Shaping a nanobody against a DUF1871 domain

The site on this DUF1871 domain-containing protein from Lottiidibacillus patelloidae poses a problem of mixed chemistry. Its helices display small hydrophobic patches among acidic, basic and amide side chains. A nanobody has to cover the greasy parts without stripping water from polar groups and leaving them unpartnered. All structures and binding effects described here were computed, and none was measured.

Target sequence: MTIKWREERMRQLNEKILKIIHEWDPYRTEQFSNDAEAADVIQLVHSGLNIEKLSVEIKKVYDHSFEGDLPLSKCRNLAEKVHELFMNSSC

Starting nanobody: EVQLVESGGGLVQPGGSLRLSCAASGGTSSNYAMGWFRQAPGKEREFVAAIQWEYFIIAYADSVKGRFTISADNSKNTAYLQMNSLKPEDTAVYYCAKWLFARDYDWGQGTLVTVSS

This is the structural model for those sequences.
């Protein structure tokens, strides 16, 4: 397994996660992709958090950026999807 | 505690370029992201760019895409922001940041970038 192959696999995984985040993001518009927040979430996914902790950290990212109060259940829905994708790719 | 040392700011004409550097000291670089935020007078601090080299994560604010490039030299715990095609709207104090989990931010003291004719 070469370094180039590992980087390409990682980039492909991150693109899949990003698509899920974009489809989920309640603040995303045609003019504001929210890629900074998405990058933070992708990093959190790679950090190995369980779904509960990941849900809390996702909520913190978006509440901070948009001065909001997203329901934790909404953040958990994202966390479950991206966590499952991450775990299935770790094989 | 981690200390961030920023450099590279200054006065430049519109269309010009600057390169910012941010060196982290006193910490270990593992899964941290590094990047820049900026704050213009009378405005809130806004995201500019971020890099996390281990997972190949790079992001830019829409207003700087195609003009700014973020990079890192992990062996030096240093991030770089190449700013090209600068506009008066880019005038701000640029703050280097290092963070984990989109929270626990460590901030630099800031470097002023002024884009004026």
């Amino acid at each position: 397994m070469t370094i180039k192959w590992r980087e390409e696999r990682m980039r492909q995984l991150n693109e899949k996660i990003l698509k899920i985040i974009h489809e989920w993001d309640p603040y995303r518009t045609e003019q504001f992709s929210n890629d900074a927040e998405a990058a933070d979430v992708i990093q959190l996914v790679h950090s190995g958090l369980n779904i509960e902790k990941l849900s809390v950290e996702i909520k913190k990212v978006y509440d901070h950026s948009f001065e909001g109060d997203l329901p934790l259940s909404k953040c958990r829905n994202l966390a479950e999807k991206v966590h499952e994708l991450f775990m299935n790719s770790s094989c | 505690e981690v200390q961030l040392v920023e450099s590279g700011g200054g006065l430049v004409q519109p269309g010009g370029s600057l390169r910012l550097s941010c060196a982290a000291s006193g910490g270990t670089s593992s899964n941290y992201a590094m990047g820049w935020f900026r704050q213009a007078p009378g405005k809130e601090r806004e995201f500019v760019a971020a890099i996390q080299w281990e997972y190949f994560i790079i992001a830019y604010a829409d207003s700087v895409k195609g003009r700014f490039t973020i990079s890192a030299d992990n062996s030096k715990n240093t991030a770089y922001l190449q700013m090209n095609s600068l506009k008066p709207e880019d005038t701000a104090v640029y703050y280097c940041a290092k963070w984990l989990f989109a929270r626990d931010y460590d901030w630099g003291q800031g470097t002023l970038v002024t884009v004026s004719s």

Residues are numbered sequentially along each chain, without an antibody numbering scheme. In the starting model, the binder's CDR2 lay across the target from M10 and R11 to A39, I42 and H46, while CDR3 reached target D40, L44 and V61. In the binder's framework, F47 rested on target A36 and K65 paired with target D35. Each round was compared with the parent, meaning the best design up to that point.

The first round made Y55H and F56Q in CDR2, and the pair was predicted to impair binding. Y55 had lain against target M10 and H46, with a backbone hydrogen bond to N14, and F56 against target R11. The variant could not be placed reliably. Both replacements are smaller and more polar, so the loop may have lost useful hydrophobic cover.

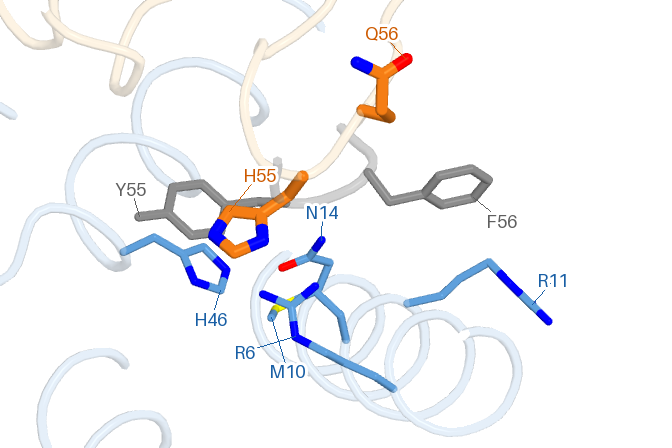
Y55H and F56Q laid onto the parent's pose near target M10, R11, N14 and H46, with old side chains gray, new ones orange and target residues blue. Throughout, dashed lines are the polar contacts of just the one model drawn; the text follows the consensus of the predictions, so the two can differ.

With N31A in CDR1 and I57L in CDR2, predicted affinity decreased. N31 had hydrogen-bonded to target Q43 through its backbone, and I57 had fitted against target A39, I42 and Q43. No dependable pose emerged. Alanine keeps the backbone groups, so one suspects leucine's different branching, though the edits were not separated.

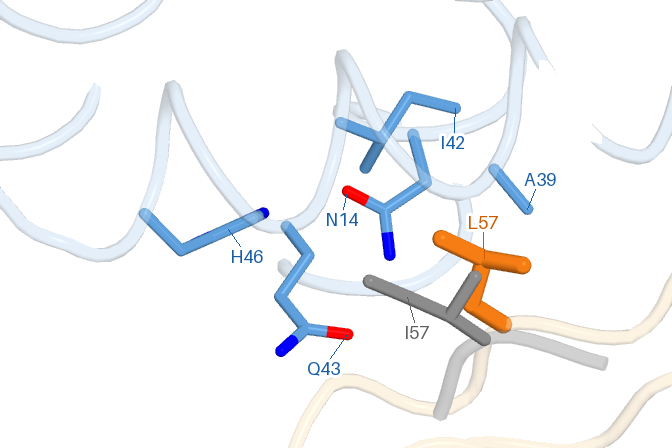
I57L beside target A39, I42 and Q43.

The next round combined A33I in CDR1 with F56V in CDR2 and was predicted to improve binding greatly. A33 had only grazed target Q43, whereas isoleucine reached target A39, plausibly filling spare room over that small side chain. V56 kept the contact with target R11, added E7 and M10, and made a backbone hydrogen bond to N14. Binder Q52 also gained a hydrogen bond to target Q43, and Y55 settled against that same residue. Both edits were carried forward.

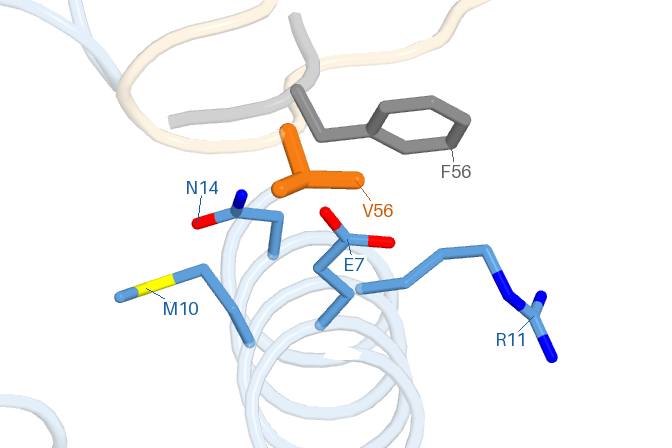
F56V among target E7, M10, R11 and N14.

W99I and A102N, both in CDR3, had a strongly negative predicted effect. In the parent, W99 covered target A36 and hydrogen-bonded to D40, which also bonded to the backbone of binder A102. The variant's placement was uncertain. Isoleucine has neither tryptophan's broad face nor its ring NH, and asparagine may have crowded the loop near the carboxylate.

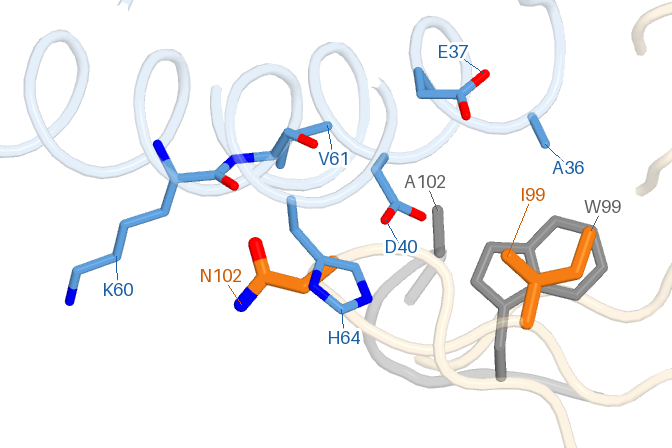
W99I and A102N laid onto the parent's pose near target A36, E37, D40 and V61.

Pairing Y55G in CDR2 with W99Y in CDR3 was predicted to destabilize the complex severely. Glycine removed the ring that had rested on target Q43 and H46, and probably loosened the backbone bonded to N14. Tyrosine can donate a hydrogen bond, but not from the place where W99 met target D40. With no trustworthy pose, the damage could not be apportioned.

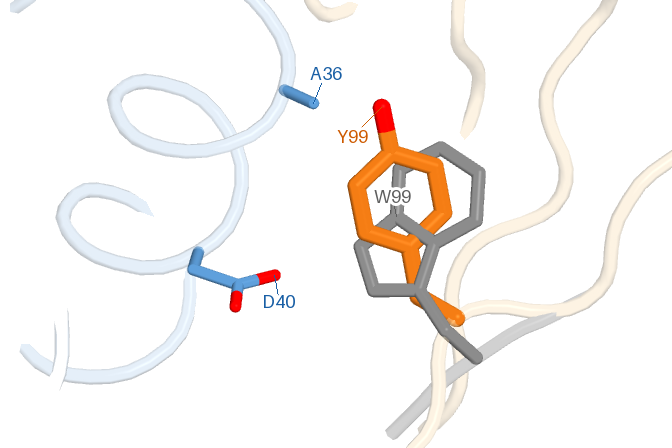
W99Y laid onto the parent's pose beside target A36 and D40.

Predicted affinity fell sharply with the CDR3 edits W99Q and A102S. The binder shifted, bringing its I33 against target Q43. Q99 still hydrogen-bonded to target D40 but no longer covered A36, while S102 lost the backbone bond to D40 and merely skirted target E57, K60 and V61. Keeping a donor at position 99 was apparently not enough.

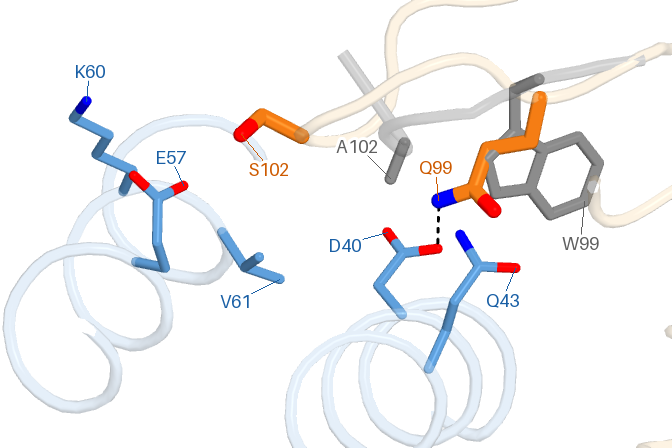
W99Q and A102S near target D40, E57, K60 and V61, with the parent laid onto the new pose.

I33V in CDR1 together with Q52L in CDR2 was predicted to impair binding badly. Valine shortened the side chain that reached target A39, and leucine removed the amide that bonded to target Q43. The model gave no firm placement, so thinner packing and an unpartnered target amide are only possible explanations.

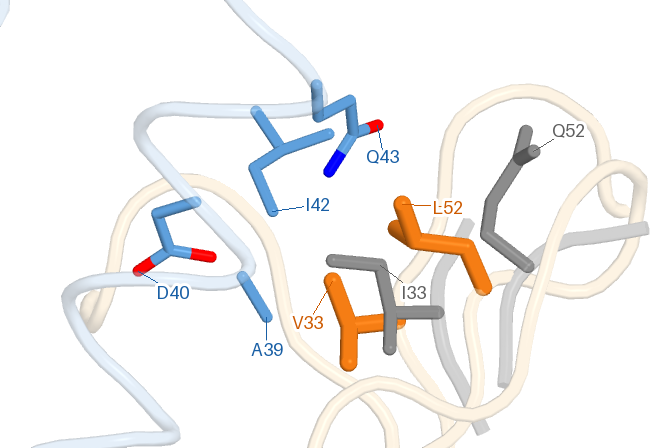
I33V and Q52L near target A39, D40, I42 and Q43.

The CDR3 edits R103S and Y105R were predicted to stabilize the complex. Y105 had hardly reached target A36, but arginine formed a salt bridge with target D40. S103 kept its predecessor's contact with target H64 while shedding a positive charge that had sat near target K60 in the starting model. Moving the charge toward an acidic patch is a plausible reason for the gain. The pose shifted too: binder A102 made a backbone bond to target H64, I33 moved from target A39 to Q43, W99 left target A36, and binder D62 came close to the like-charged target D35. This variant became the parent.

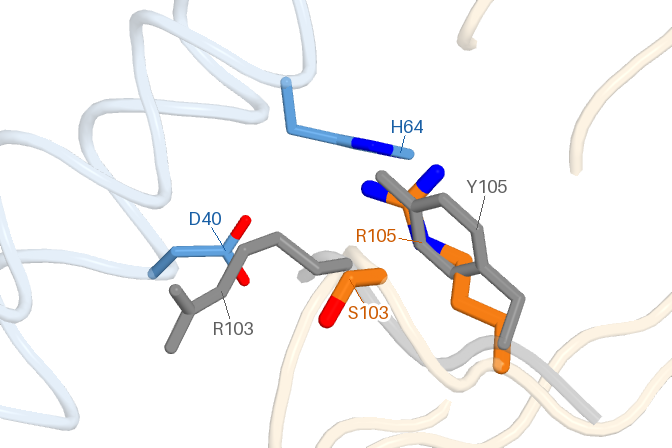
R103S and Y105R with target D40 and H64, the parent laid onto the new pose.

For N31Y in CDR1 with F101V in CDR3, the predicted effect was strongly negative. Y31 preserved the backbone bond to target Q43. F101 had only brushed target E57, whereas valine nestled against target D40, Q43 and L44. Binder A102 gained contact with target V61, and D104 bonded to target H64 in its place. However, R105 lost its salt bridge and V56 left target E7. These mixed changes do not readily explain so large a drop.

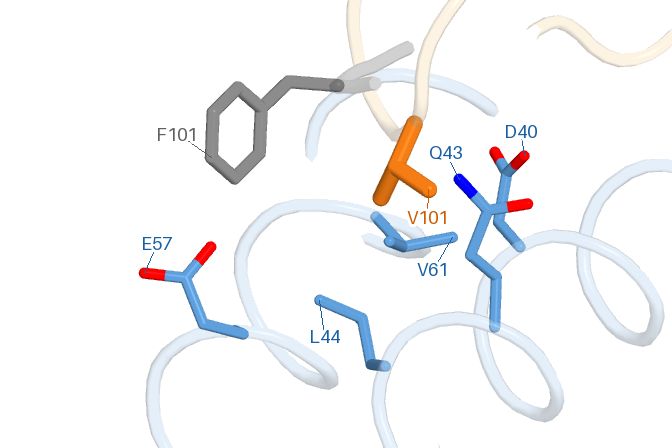
F101V near target D40, Q43, L44, E57 and V61.

V56F in CDR2 and F101L in CDR3 left predicted affinity essentially unchanged, and the parent was retained. Phenylalanine reproduced valine's contacts with target E7 and M10 and its backbone bond to N14. L101 found no lasting partner. Binder I33 regained target A39, while R105 lost target D40. Unless opposing effects cancelled, position 56 accepted either hydrophobic side chain.

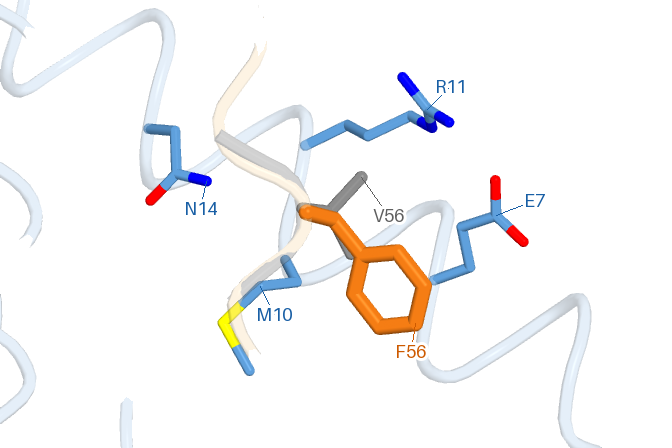
V56F among target E7, M10, R11 and N14.

Changing CDR2 with Y55L and I57V was predicted to destabilize the complex markedly. L55 lost all of tyrosine's steady contacts, and V57 gave up target A39, I42 and Q43, making a backbone bond to N14 instead. In the shifted pose, binder I58 took over target A39 and I42, and F37 met target A36, but Q52 and V56 lost their hydrogen bonds. The loop seems to have slipped out of register.

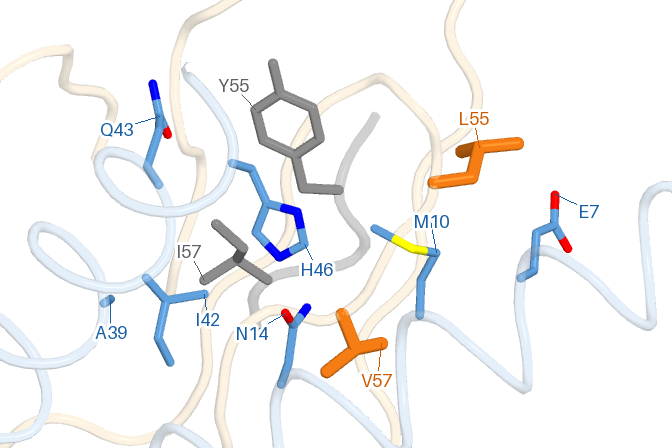
Y55L and I57V near target M10, N14, A39, I42, Q43 and H46.

N31L in CDR1 and I57Y in CDR2 brought a large decrease in predicted affinity, and no convincing pose was found. N31 had bonded to target Q43 through its backbone, which leucine could in principle still do. Tyrosine, though, is longer and more polar than isoleucine and may not have suited the patch formed by target A39, I42 and Q43.

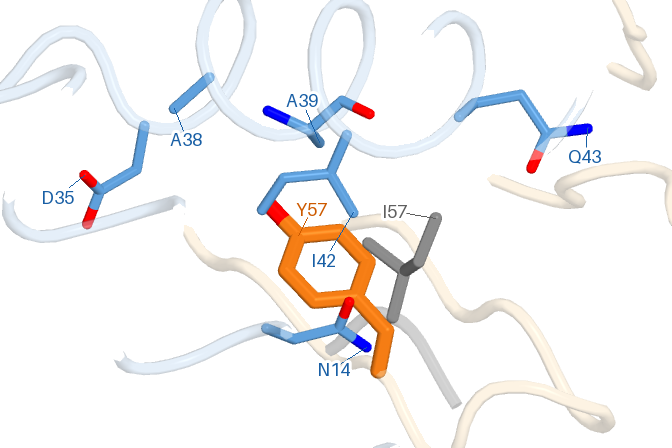
I57Y beside target N14, A39, I42 and Q43.

The predicted effect of N31G in CDR1 with Y55L in CDR2 was negative. G31 kept the backbone bond to target Q43, and this time, with I57 in place, L55 kept tyrosine's contacts with target N14, Q43 and H46. Only binder A102's bond to target H64 disappeared. The contacts say little about the cause, though glycine's flexibility or leucine's smaller surface could have contributed.

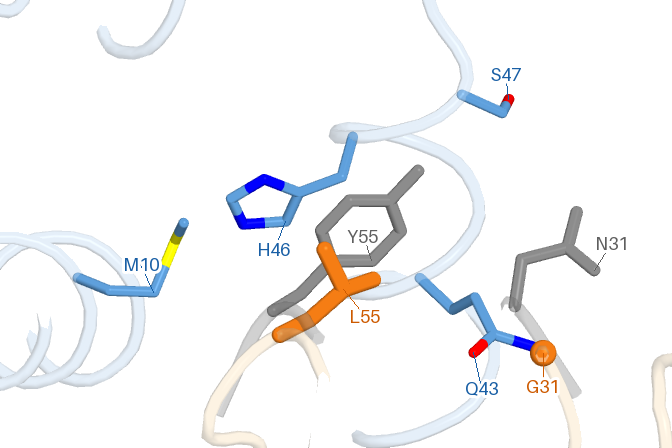
N31G and Y55L near target M10, Q43, H46 and S47.

Y32K in CDR1 plus S103L in CDR3 was predicted to impair binding substantially. Y32 had been at the fringe of target Q43, and lysine made no stable contact. L103 lay against target H64 as serine had. Binder I33 moved from target Q43 to A39, F101 reached target L44, and A102 bonded to target D40, while R105 lost its salt bridge. These exchanges leave the size of the loss unexplained, although Y32 may have supported the binder's own loops.

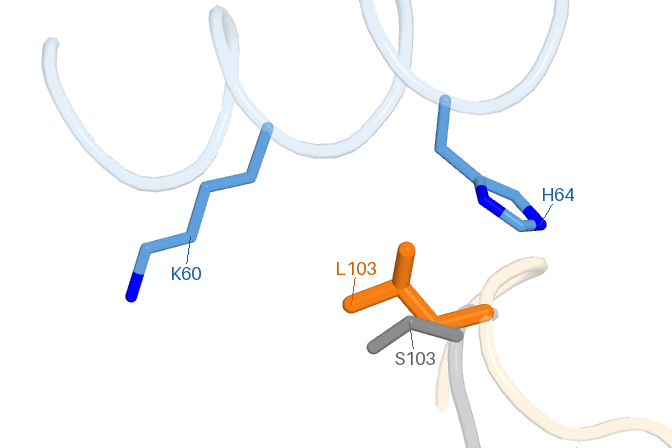
S103L beside target K60 and H64.

Y32H in CDR1 and R105K in CDR3 lowered predicted affinity. Neither new side chain held on to the target, so the salt bridge to target D40 was gone, as was binder A102's bond to target H64. Binder D62 traded the repulsion from target D35 for a salt bridge with R28, and I33 and W99 regained target A39 and A36, without making up the loss. Lysine may lack the reach and forked hydrogen bonding of arginine.

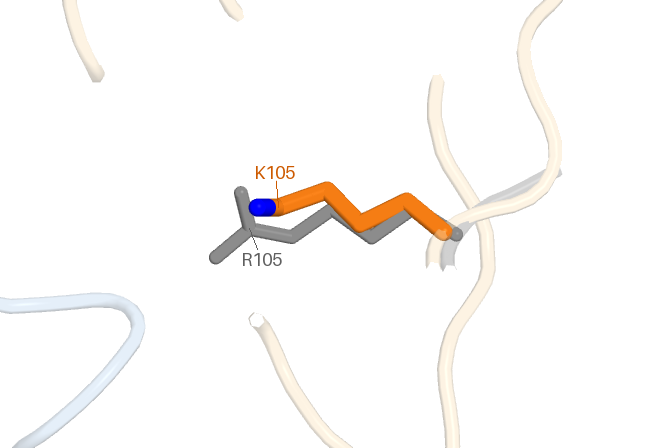
R105K with the parent laid onto the new pose and no target residue close enough to be drawn.

V56G in CDR2 with A102G in CDR3 was predicted to destabilize the complex greatly. V56 had covered target E7 and M10, and the two binder positions had made backbone bonds to target N14 and H64, respectively. The variant had no well-defined pose. Glycine keeps those backbone groups but removes packing surface and probably makes the loops costlier to order.

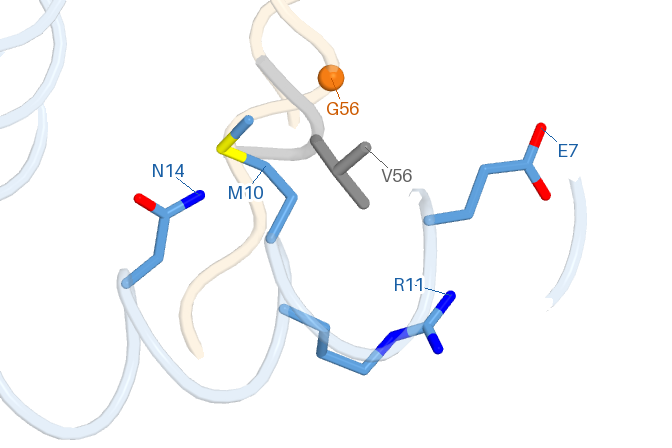
V56G among target E7, M10, R11 and N14.

Predicted affinity dropped steeply with I33F in CDR1 and Y55P in CDR2, and the binder could not be positioned with confidence. Phenylalanine may have been too bulky where I33 met target Q43. Proline removed the ring lying on target Q43 and H46 and may have distorted the backbone that bonded to N14.

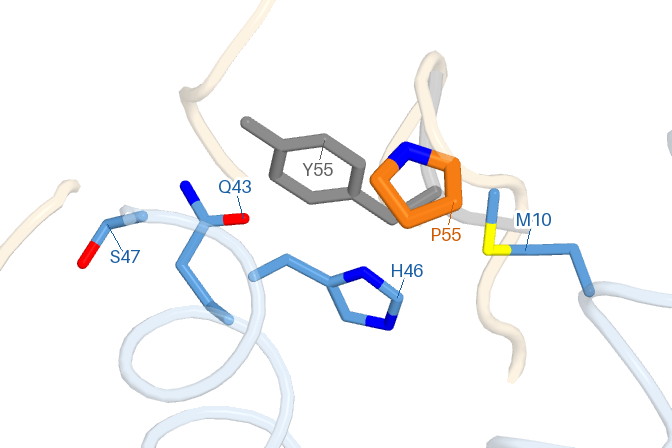
Y55P laid onto the parent's pose near target M10, Q43, H46 and S47.

The round with I33S in CDR1 and L100P in CDR3 had a large negative predicted effect. I33 had pressed against target Q43, which L100 scarcely reached. The pose was again unresolved. Serine offers little hydrophobic surface, and proline could have bent CDR3 right beside W99, the binder's hydrogen-bond partner for target D40.

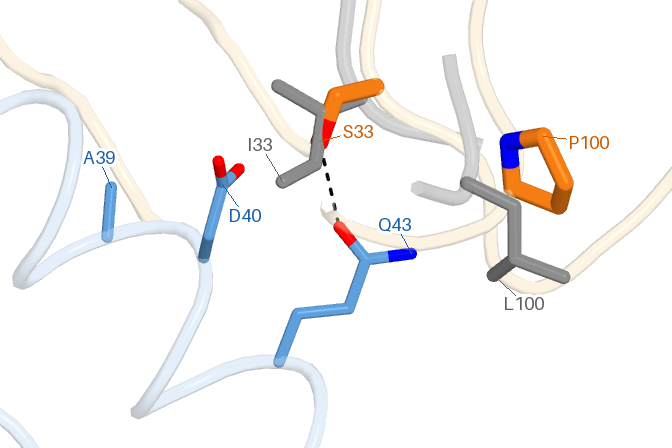
I33S and L100P near target A39, D40 and Q43.

A59V in CDR2 with F101V in CDR3 was predicted to improve binding. Alanine had touched only target D35, whereas valine's extra methyl groups also reached L18 and A39. V101 again left the edge of target E57 for D40, Q43 and L44. Binder I33 and W99 recovered target A39 and A36, A102 switched its backbone bond from target H64 to D40, and D62 moved clear of target D35, although Q52 lost its hydrogen bond. Since F101V had fared poorly alongside N31Y, the accompanying edit seems to have mattered, but neither valine was tested alone. Both were kept.

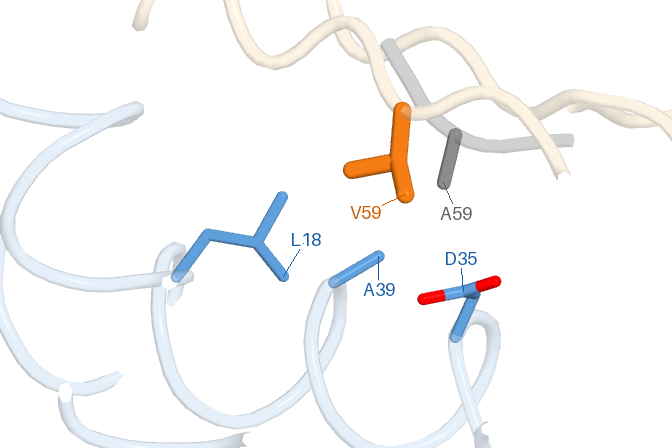
A59V beside target L18, D35 and A39.

That variant was the best of the run, with predicted affinity far above the start. It carried A33I, F56V, A59V, F101V, R103S and Y105R. In its confidently modelled interface, binder R105 paired with target E37 rather than D40, and binder D104 hydrogen-bonded to target H64.

Final nanobody: EVQLVESGGGLVQPGGSLRLSCAASGGTSSNYIMGWFRQAPGKEREFVAAIQWEYVIIVYADSVKGRFTISADNSKNTAYLQMNSLKPEDTAVYYCAKWLVASDRDWGQGTLVTVSS

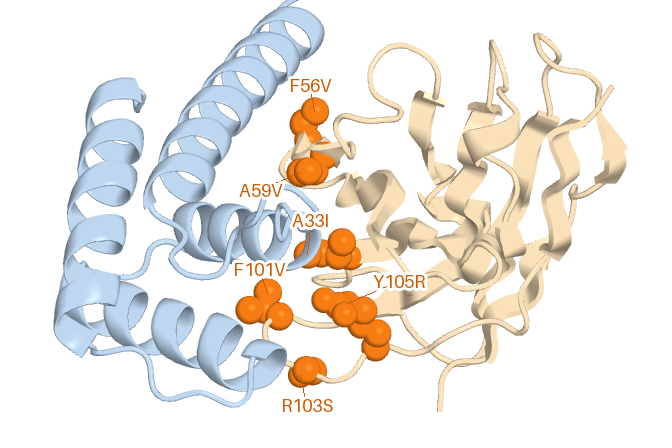
The final complex, with the target pale blue, the binder pale orange and side chains that differ from the start as orange spheres.

For this target, the predictions favor compact, branched hydrophobic side chains over its small nonpolar patches: binder I33 and I57 around target A39, V59 toward target L18, and V101 against target L44. Binder position 55 did best as tyrosine across target M10, Q43 and H46, while position 56 took valine or phenylalanine, with the loop's backbone bonded to target N14. Target Q43 was best served with binder N31 and Q52 retained. Around the acidic target E37 and D40, the predictions favor tryptophan at binder position 99, alanine at 102 and arginine at 105, with a small neutral residue at 103. They argue against glycine or proline in the contact loops, replacing binder Y32 or W99, and resizing or reshaping I33 or I57. Because the edits came in pairs, these preferences are firmer for the combinations than for any single residue.